How does a small protein grip a surface made largely of charged and polar groups? This site on a gammaproteobacterial arsenate reductase mixes arginines with acidic side chains and exposed loop backbone, so a binder has to replace the water around them without pushing like charges together.

Target sequence: MSVEVYGINNCDTVKKARRWLEQQQIEYRFHDFRKDGLEKSQLDEWCEQLGWQNVINRRSTSWRELDDETKQALNEAKAKQLMLNKPTLIKRPILNDGEQILNGFNEKAWEQVLR

Starting design, a 94-residue minibinder: SELLFYMLMEFVYYIIFKVGKYLKNGAKEESFYDPLSGLRLTKEQAKKLMEKRDDLDDALFFGDTESIVKYLSEGTGKSEEEILRIAERYARNR

The two are predicted to dock like this:
Amino acid sequence: MSVEVYGINNCDTVKKARRWLEQQQIEYRFHDFRKDGLEKSQLDEWCEQLGWQNVINRRSTSWRELDDETKQALNEAKAKQLMLNKPTLIKRPILNDGEQILNGFNEKAWEQVLR
Amino acid sequence: SELLFYMLMEFVYYIIFKVGKYLKNGAKEESFYDPLSGLRLTKEQAKKLMEKRDDLDDALFFGDTESIVKYLSEGTGKSEEEILRIAERYARNR
Repeated sequence: MSVEVYGINNCDTVKKARRWLEQQQIEYRFHDFRKDGLEKSQLDEWCEQLGWQNVINRRSTSWRELDDETKQALNEAKAKQLMLNKPTLIKRPILNDGEQILNGFNEKAWEQVLR
Repeated sequence: SELLFYMLMEFVYYIIFKVGKYLKNGAKEESFYDPLSGLRLTKEQAKKLMEKRDDLDDALFFGDTESIVKYLSEGTGKSEEEILRIAERYARNR
């Protein structure tokens, strides 16, 4: 089982997720959007499995700052472009255990996926 | 409560925009002041609040009221009780 976690190292929700994984003695690799970058192929995979509308954080202050025209005209291609340019728009952390992809840290959901 | 979360969410949107604009415009005044909420920040506190933006966005996604108050407190240097009073004042005066 290859457990991959993606996010921004300084975010508390990412720290909570990593702490929980370590407490469960689950080996994982962490990928920092800012340091390691974000590949289009990874974003494509996340959007395919989750739906691009579920990957982009529409409660974020970054989303709120987008003008109404951008929000109304938004499609998958534009959403991916926005997220590649500003990864802070992506719901985090992203968990990929090789079979399933989850976004956001939730202990019950992660327990069910990771056992 | 759900009402508290939405009040805080609207305050976060408002204050991040206002503080962001203050900093983007070069922070020409020595301090930031918002008469609607009563929030006053030094230039350093304004920058520190903006550094909490990623954590605030995560807390907004999860509806995590306690974390929103905590991050606002850490960024502004105000106590959590003071943050709640400021957000309530904004809600009354908007």

The structures and outcomes described here are all computed predictions, untested in the laboratory. Each candidate was built on the best design so far and compared with it, and changes were carried forward only where stated.

The first candidate, Tyr71Arg, gave a predicted loss. In the binder's third helix, tyrosine had hydrogen-bonded to target Asp12. Arginine formed a salt bridge there instead, but binder Lys70 lost its own bridge to that aspartate, so the new charge may simply have displaced an existing partner.

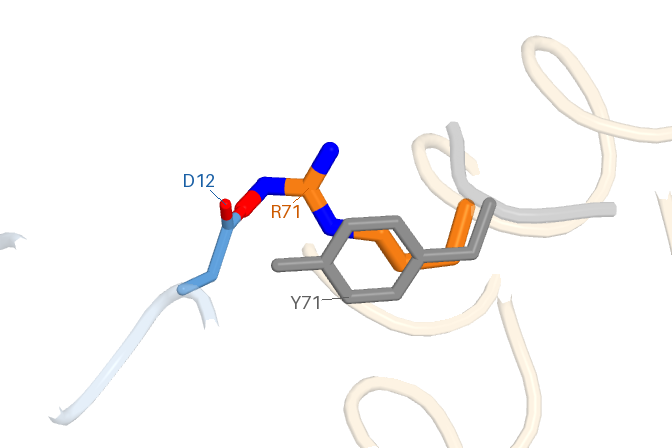
Tyr71Arg beside target Asp12, with the old side chain in gray, the new one in orange and the target's residues in blue. The close-ups each come from a single predicted structure, whose polar contacts are dashed; only those that persist from model to model count as bonds in the text.

Asp54Ser weakened the modelled interaction. The aspartate, in the binder's second helix, had formed salt bridges with target Arg34 and Arg92 and rested against target Cys11. Serine kept only the backbone hydrogen bond to Arg92, suggesting that the negative charge mattered.

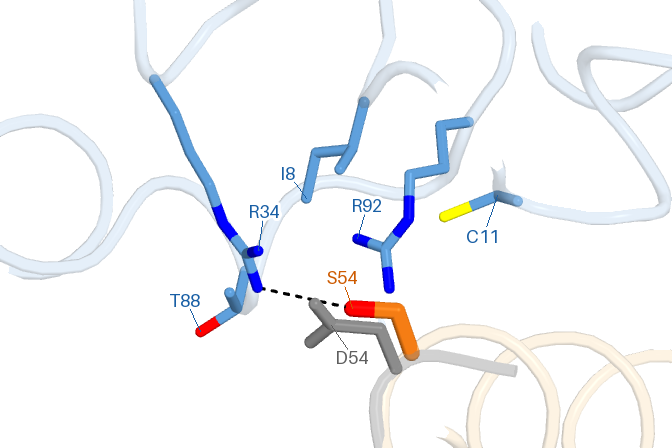
Asp54Ser with target Cys11, Arg34 and Arg92.

Asp55Pro + Leu60Val brought a large predicted loss. These second-helix positions had contacted target Asp12 and Arg59, respectively, and the candidate could not be placed reliably on the target. Proline and beta-branched valine both suit helices poorly, so either could have been responsible.

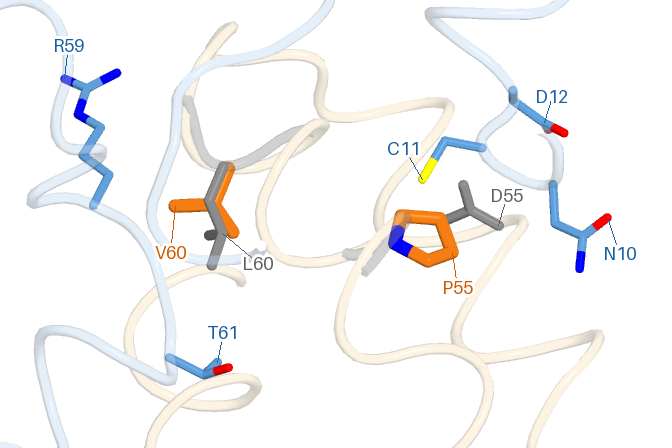
Asp55Pro + Leu60Val laid onto the earlier design's pose, near target Cys11, Asp12 and Arg59.

With Arg53Thr + Asp54Asn, the modelled interaction became much weaker, and no dependable binding geometry emerged. Binder Arg53 had paired with target Glu65, and binder Asp54 with target Arg34 and Arg92. Neutralizing both probably spoiled this match of opposite charges.

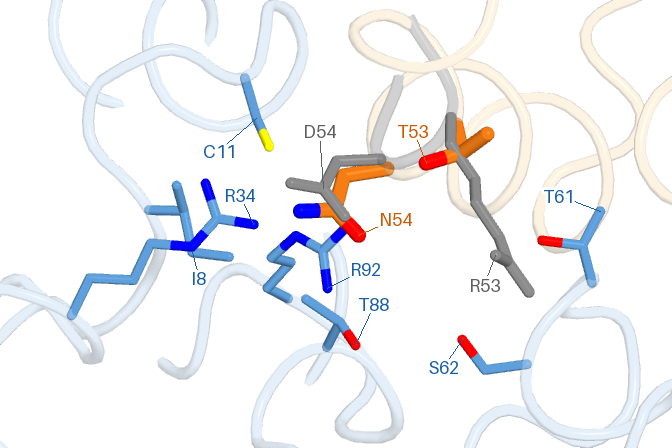
Arg53Thr + Asp54Asn laid onto the earlier design's pose, near target Arg34, Thr61 and Arg92.

Phe61Tyr produced a predicted gain and was kept. Both rings, on the second helix, lay against target Asn57 and Lys91, with a backbone hydrogen bond to target Arg59. A hydroxyl may suit these polar surroundings, though the matching contacts left the gain unexplained.

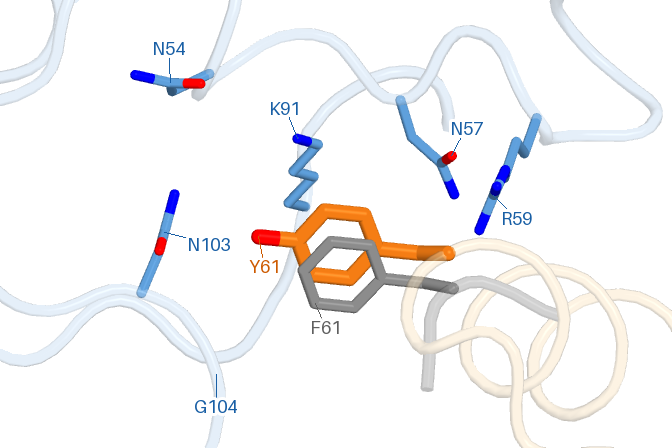
Phe61Tyr with target Asn57, Arg59 and Lys91.

Tyr6Phe + Tyr13Arg + Ile16Met + Gly63Gln led to a large predicted loss, with no trustworthy placement. In the first helix, binder Tyr13 had lain against target Arg59, Thr61 and Arg64. An arginine there could have been repelled, but its effect cannot be separated from the other changes.

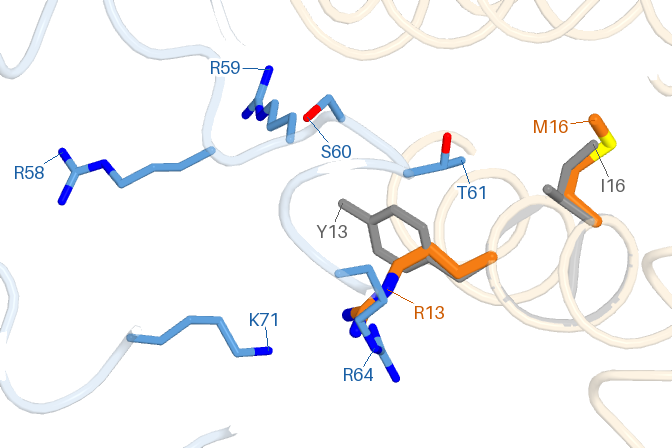
Tyr13Arg and Ile16Met laid onto the earlier design's pose, near target Arg59, Thr61 and Arg64.

Arg53Met left the modelled interaction far weaker. Arginine had offered a hydrogen bond to target Thr61 and a salt bridge to target Glu65. Methionine only grazed Thr61, and binder Ile16 lost contact with it. A long side chain apparently was not enough without the charged tip.

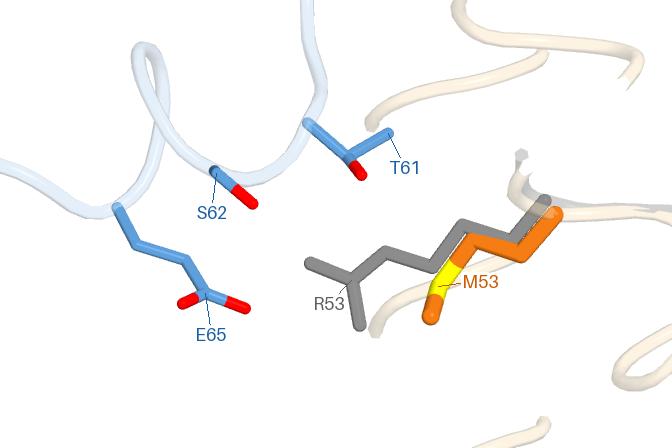
Arg53Met with target Thr61, Ser62 and Glu65.

Asp55Asn strengthened the modelled interaction and was carried forward. The binder's aspartate had hydrogen-bonded to the backbone of target Asp12 while sitting near that residue's negative charge. Asparagine preserved the bond and also touched target Cys11. The likely benefit was relief from repulsion with little change in shape.

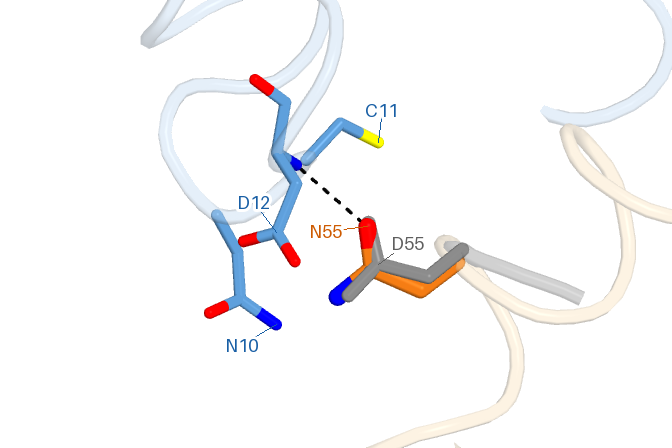
Asp55Asn with target Asn10, Cys11 and Asp12.

Ile16Val + Leu60Met gave a predicted gain, and both changes entered the best design so far. Valine still touched target Thr61. Methionine retained leucine's contacts with target Arg59 and also reached target Ser60, while binder Met9 settled against Arg59. A flexible side chain may have followed this loop better, although neither change was tried alone.

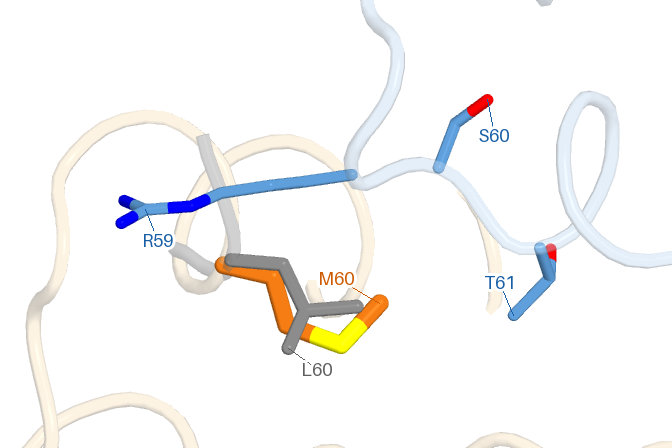
Leu60Met with target Arg59, Ser60 and Thr61.

Tyr61Asn caused a large predicted loss. Asparagine still met target Asn57 and Lys91, but the backbone hydrogen bond to target Arg59 disappeared, and binder Met9 and Tyr13 no longer packed against that arginine. Removing the ring seems to have unsettled the fit around the loop.

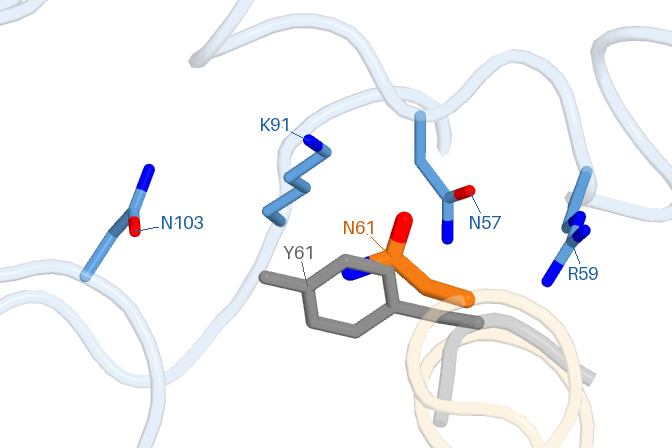
Tyr61Asn with target Asn57, Arg59 and Lys91.

Leu3Lys + Tyr13Trp + Val16Ile + Tyr61Asn made the modelled interaction stronger, and all four were kept. Tryptophan reproduced tyrosine's contacts with target Arg59, Thr61 and Arg64, the restored isoleucine touched Thr61, and the lysine found no lasting partner. Binder Phe62 gained contact with target Gly104.

This time, binder Asn61 held its backbone hydrogen bond to Arg59. Perhaps the broader tryptophan ring steadied the fit, but no single change can take the credit. A substitution that was costly alone was accommodated in different company.

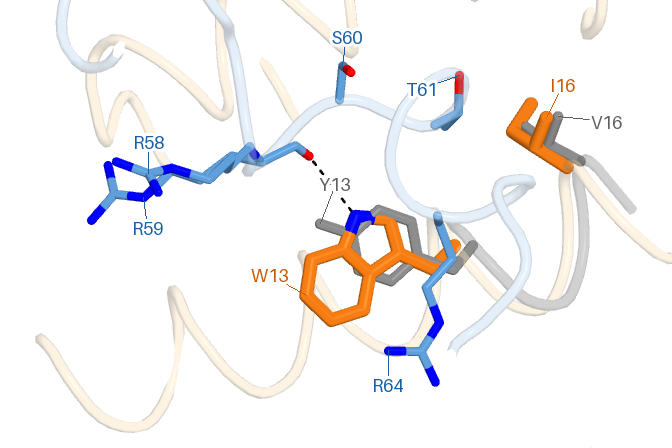
Tyr13Trp and Val16Ile with target Arg59, Thr61 and Arg64.

Lys70Leu left the prediction essentially unchanged and was not kept. By now this third-helix lysine only brushed target Asp12, so there was probably little to lose when leucine made no lasting contact.

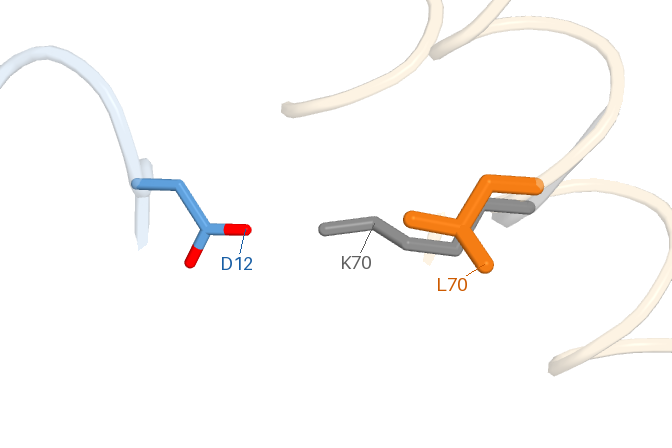
Lys70Leu near target Asp12.

Lys70Arg made no appreciable difference to the modelled interaction. Arginine preserved the positive charge but did not engage the target consistently, again suggesting a peripheral position. Lysine stayed.

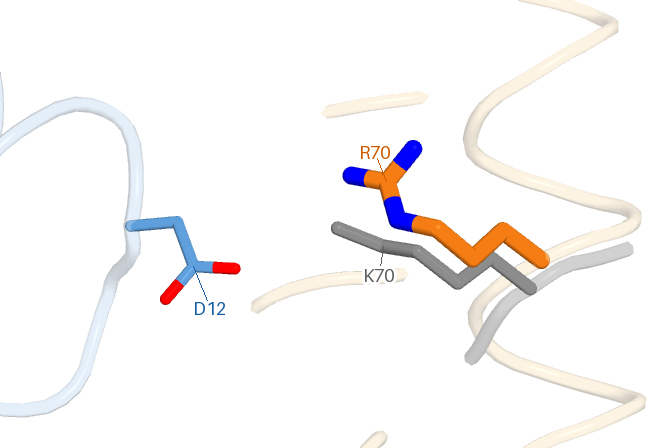
Lys70Arg near target Asp12.

For Thr65Ser, the result was a large predicted loss and no reliable complex. This third-helix threonine had made no persistent contact with the target, so the interface offered no explanation. An effect on the binder's own fold is possible.

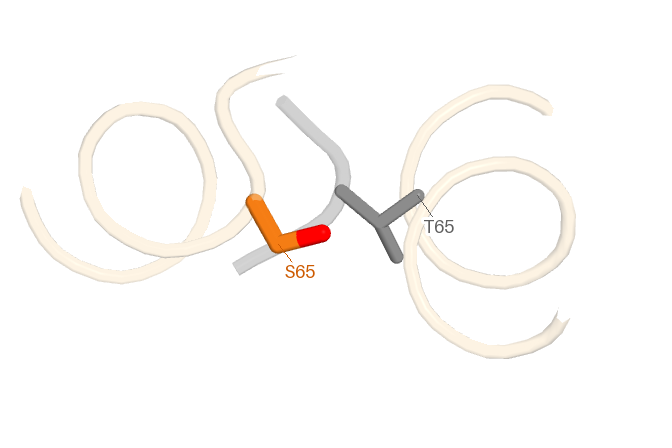
Thr65Ser, with no target residue close enough to be drawn.

Met60Ile sharply weakened the modelled interaction. Isoleucine still touched target Arg59 but no longer reached target Ser60, and binder positions 60 and 61 both lost their backbone hydrogen bonds to Arg59. Since leucine and methionine had each supported that bonding, branching next to the backbone was a plausible cause.

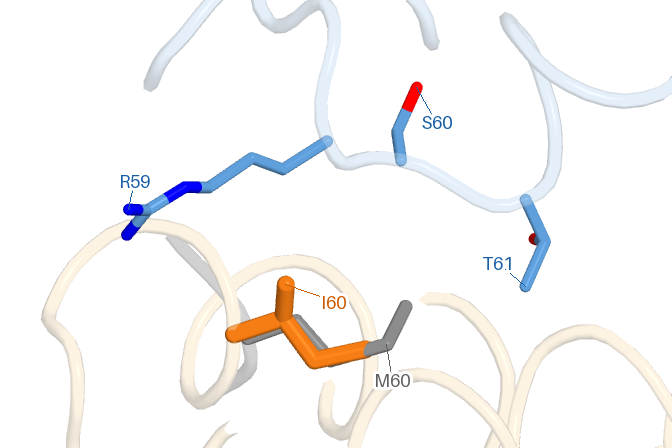
Met60Ile with target Arg59, Ser60 and Thr61.

Tyr6Asp + Trp13Tyr + Asp54Ala + Met60Leu came out as a predicted loss. Alanine gave up the salt bridge to target Arg34, and leucine the contact with target Ser60. Tyrosine matched tryptophan's contacts, while the new aspartate had no stable partner. The result echoed Asp54Ser, though the cost may have been shared.

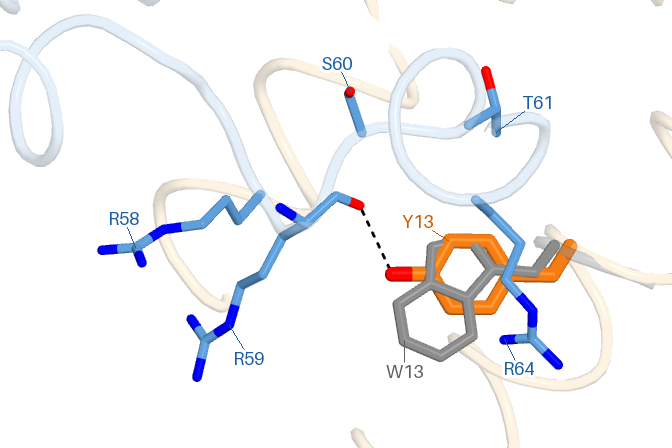
Trp13Tyr with target Arg59, Thr61 and Arg64.

Phe62Met was roughly neutral in the prediction and was not carried forward. The second-helix ring had rested on target Thr13 and Gly104, whereas methionine merely skimmed target Thr13 and Arg59. That packing apparently contributed little.

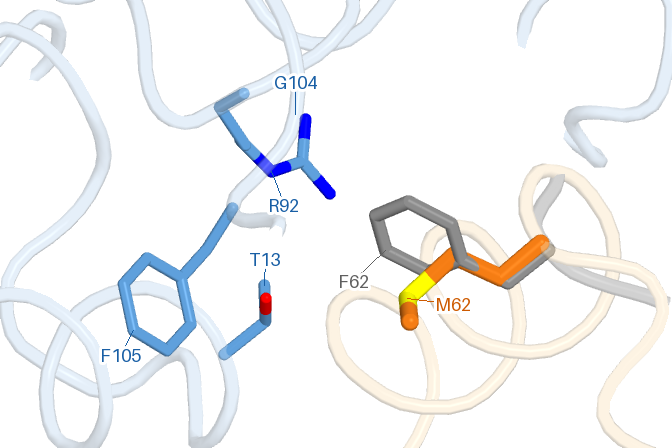
Phe62Met with target Thr13, Arg92, Gly104 and Phe105.

Asp57Gln resulted in a large predicted loss, leaving the binder's placement uncertain. From the second helix, aspartate had nestled against target Ser60 and Thr61, hydrogen-bonding to both the backbone and side chain of the threonine. Longer, uncharged glutamine probably could not reproduce that arrangement.

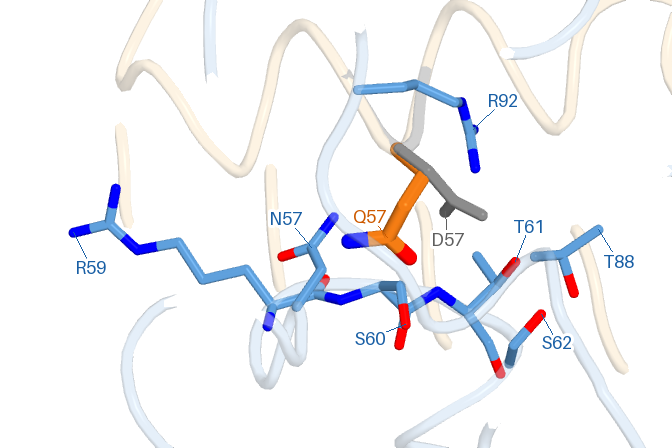
Asp57Gln laid onto the earlier design's pose, near target Asn57, Ser60 and Thr61.

The best design overall came from Leu3Lys + Tyr13Trp + Val16Ile + Tyr61Asn. Relative to the start, it carried Leu3Lys + Tyr13Trp + Asp55Asn + Leu60Met + Phe61Asn, with a large predicted gain and a confidently modelled interface.

Final sequence: SEKLFYMLMEFVWYIIFKVGKYLKNGAKEESFYDPLSGLRLTKEQAKKLMEKRDNLDDAMNFGDTESIVKYLSEGTGKSEEEILRIAERYARNR

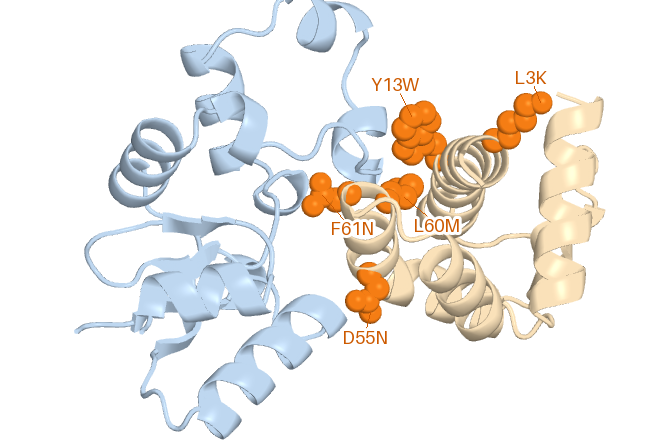
The final complex, with the target in pale blue, the binder in pale orange and side chains that differ from the start as orange spheres.

For this target, the predictions favored a second helix with carefully placed charges: binder Arg53 facing target Glu65, binder Asp54 facing target Arg34, and the short binder Asp57 bonding to target Thr61. Binder Asp58 paired with target Arg92 but was never varied. Beside target Asp12, neutral asparagine was preferred to aspartate at binder position 55.

Around target Arg59 to Arg64, the favored designs had an aromatic residue at binder position 13, isoleucine or valine at 16 and methionine at 60, with backbone hydrogen bonds from 60 and 61 to Arg59. Position 61 accepted tyrosine, or asparagine only alongside other changes, while 62 and 70 tolerated the substitutions tried. The predictions argued against removing the charges at binder positions 53, 54 or 57, putting a beta-branched side chain at 60, or swapping binder Thr65 for serine or Tyr71 for arginine.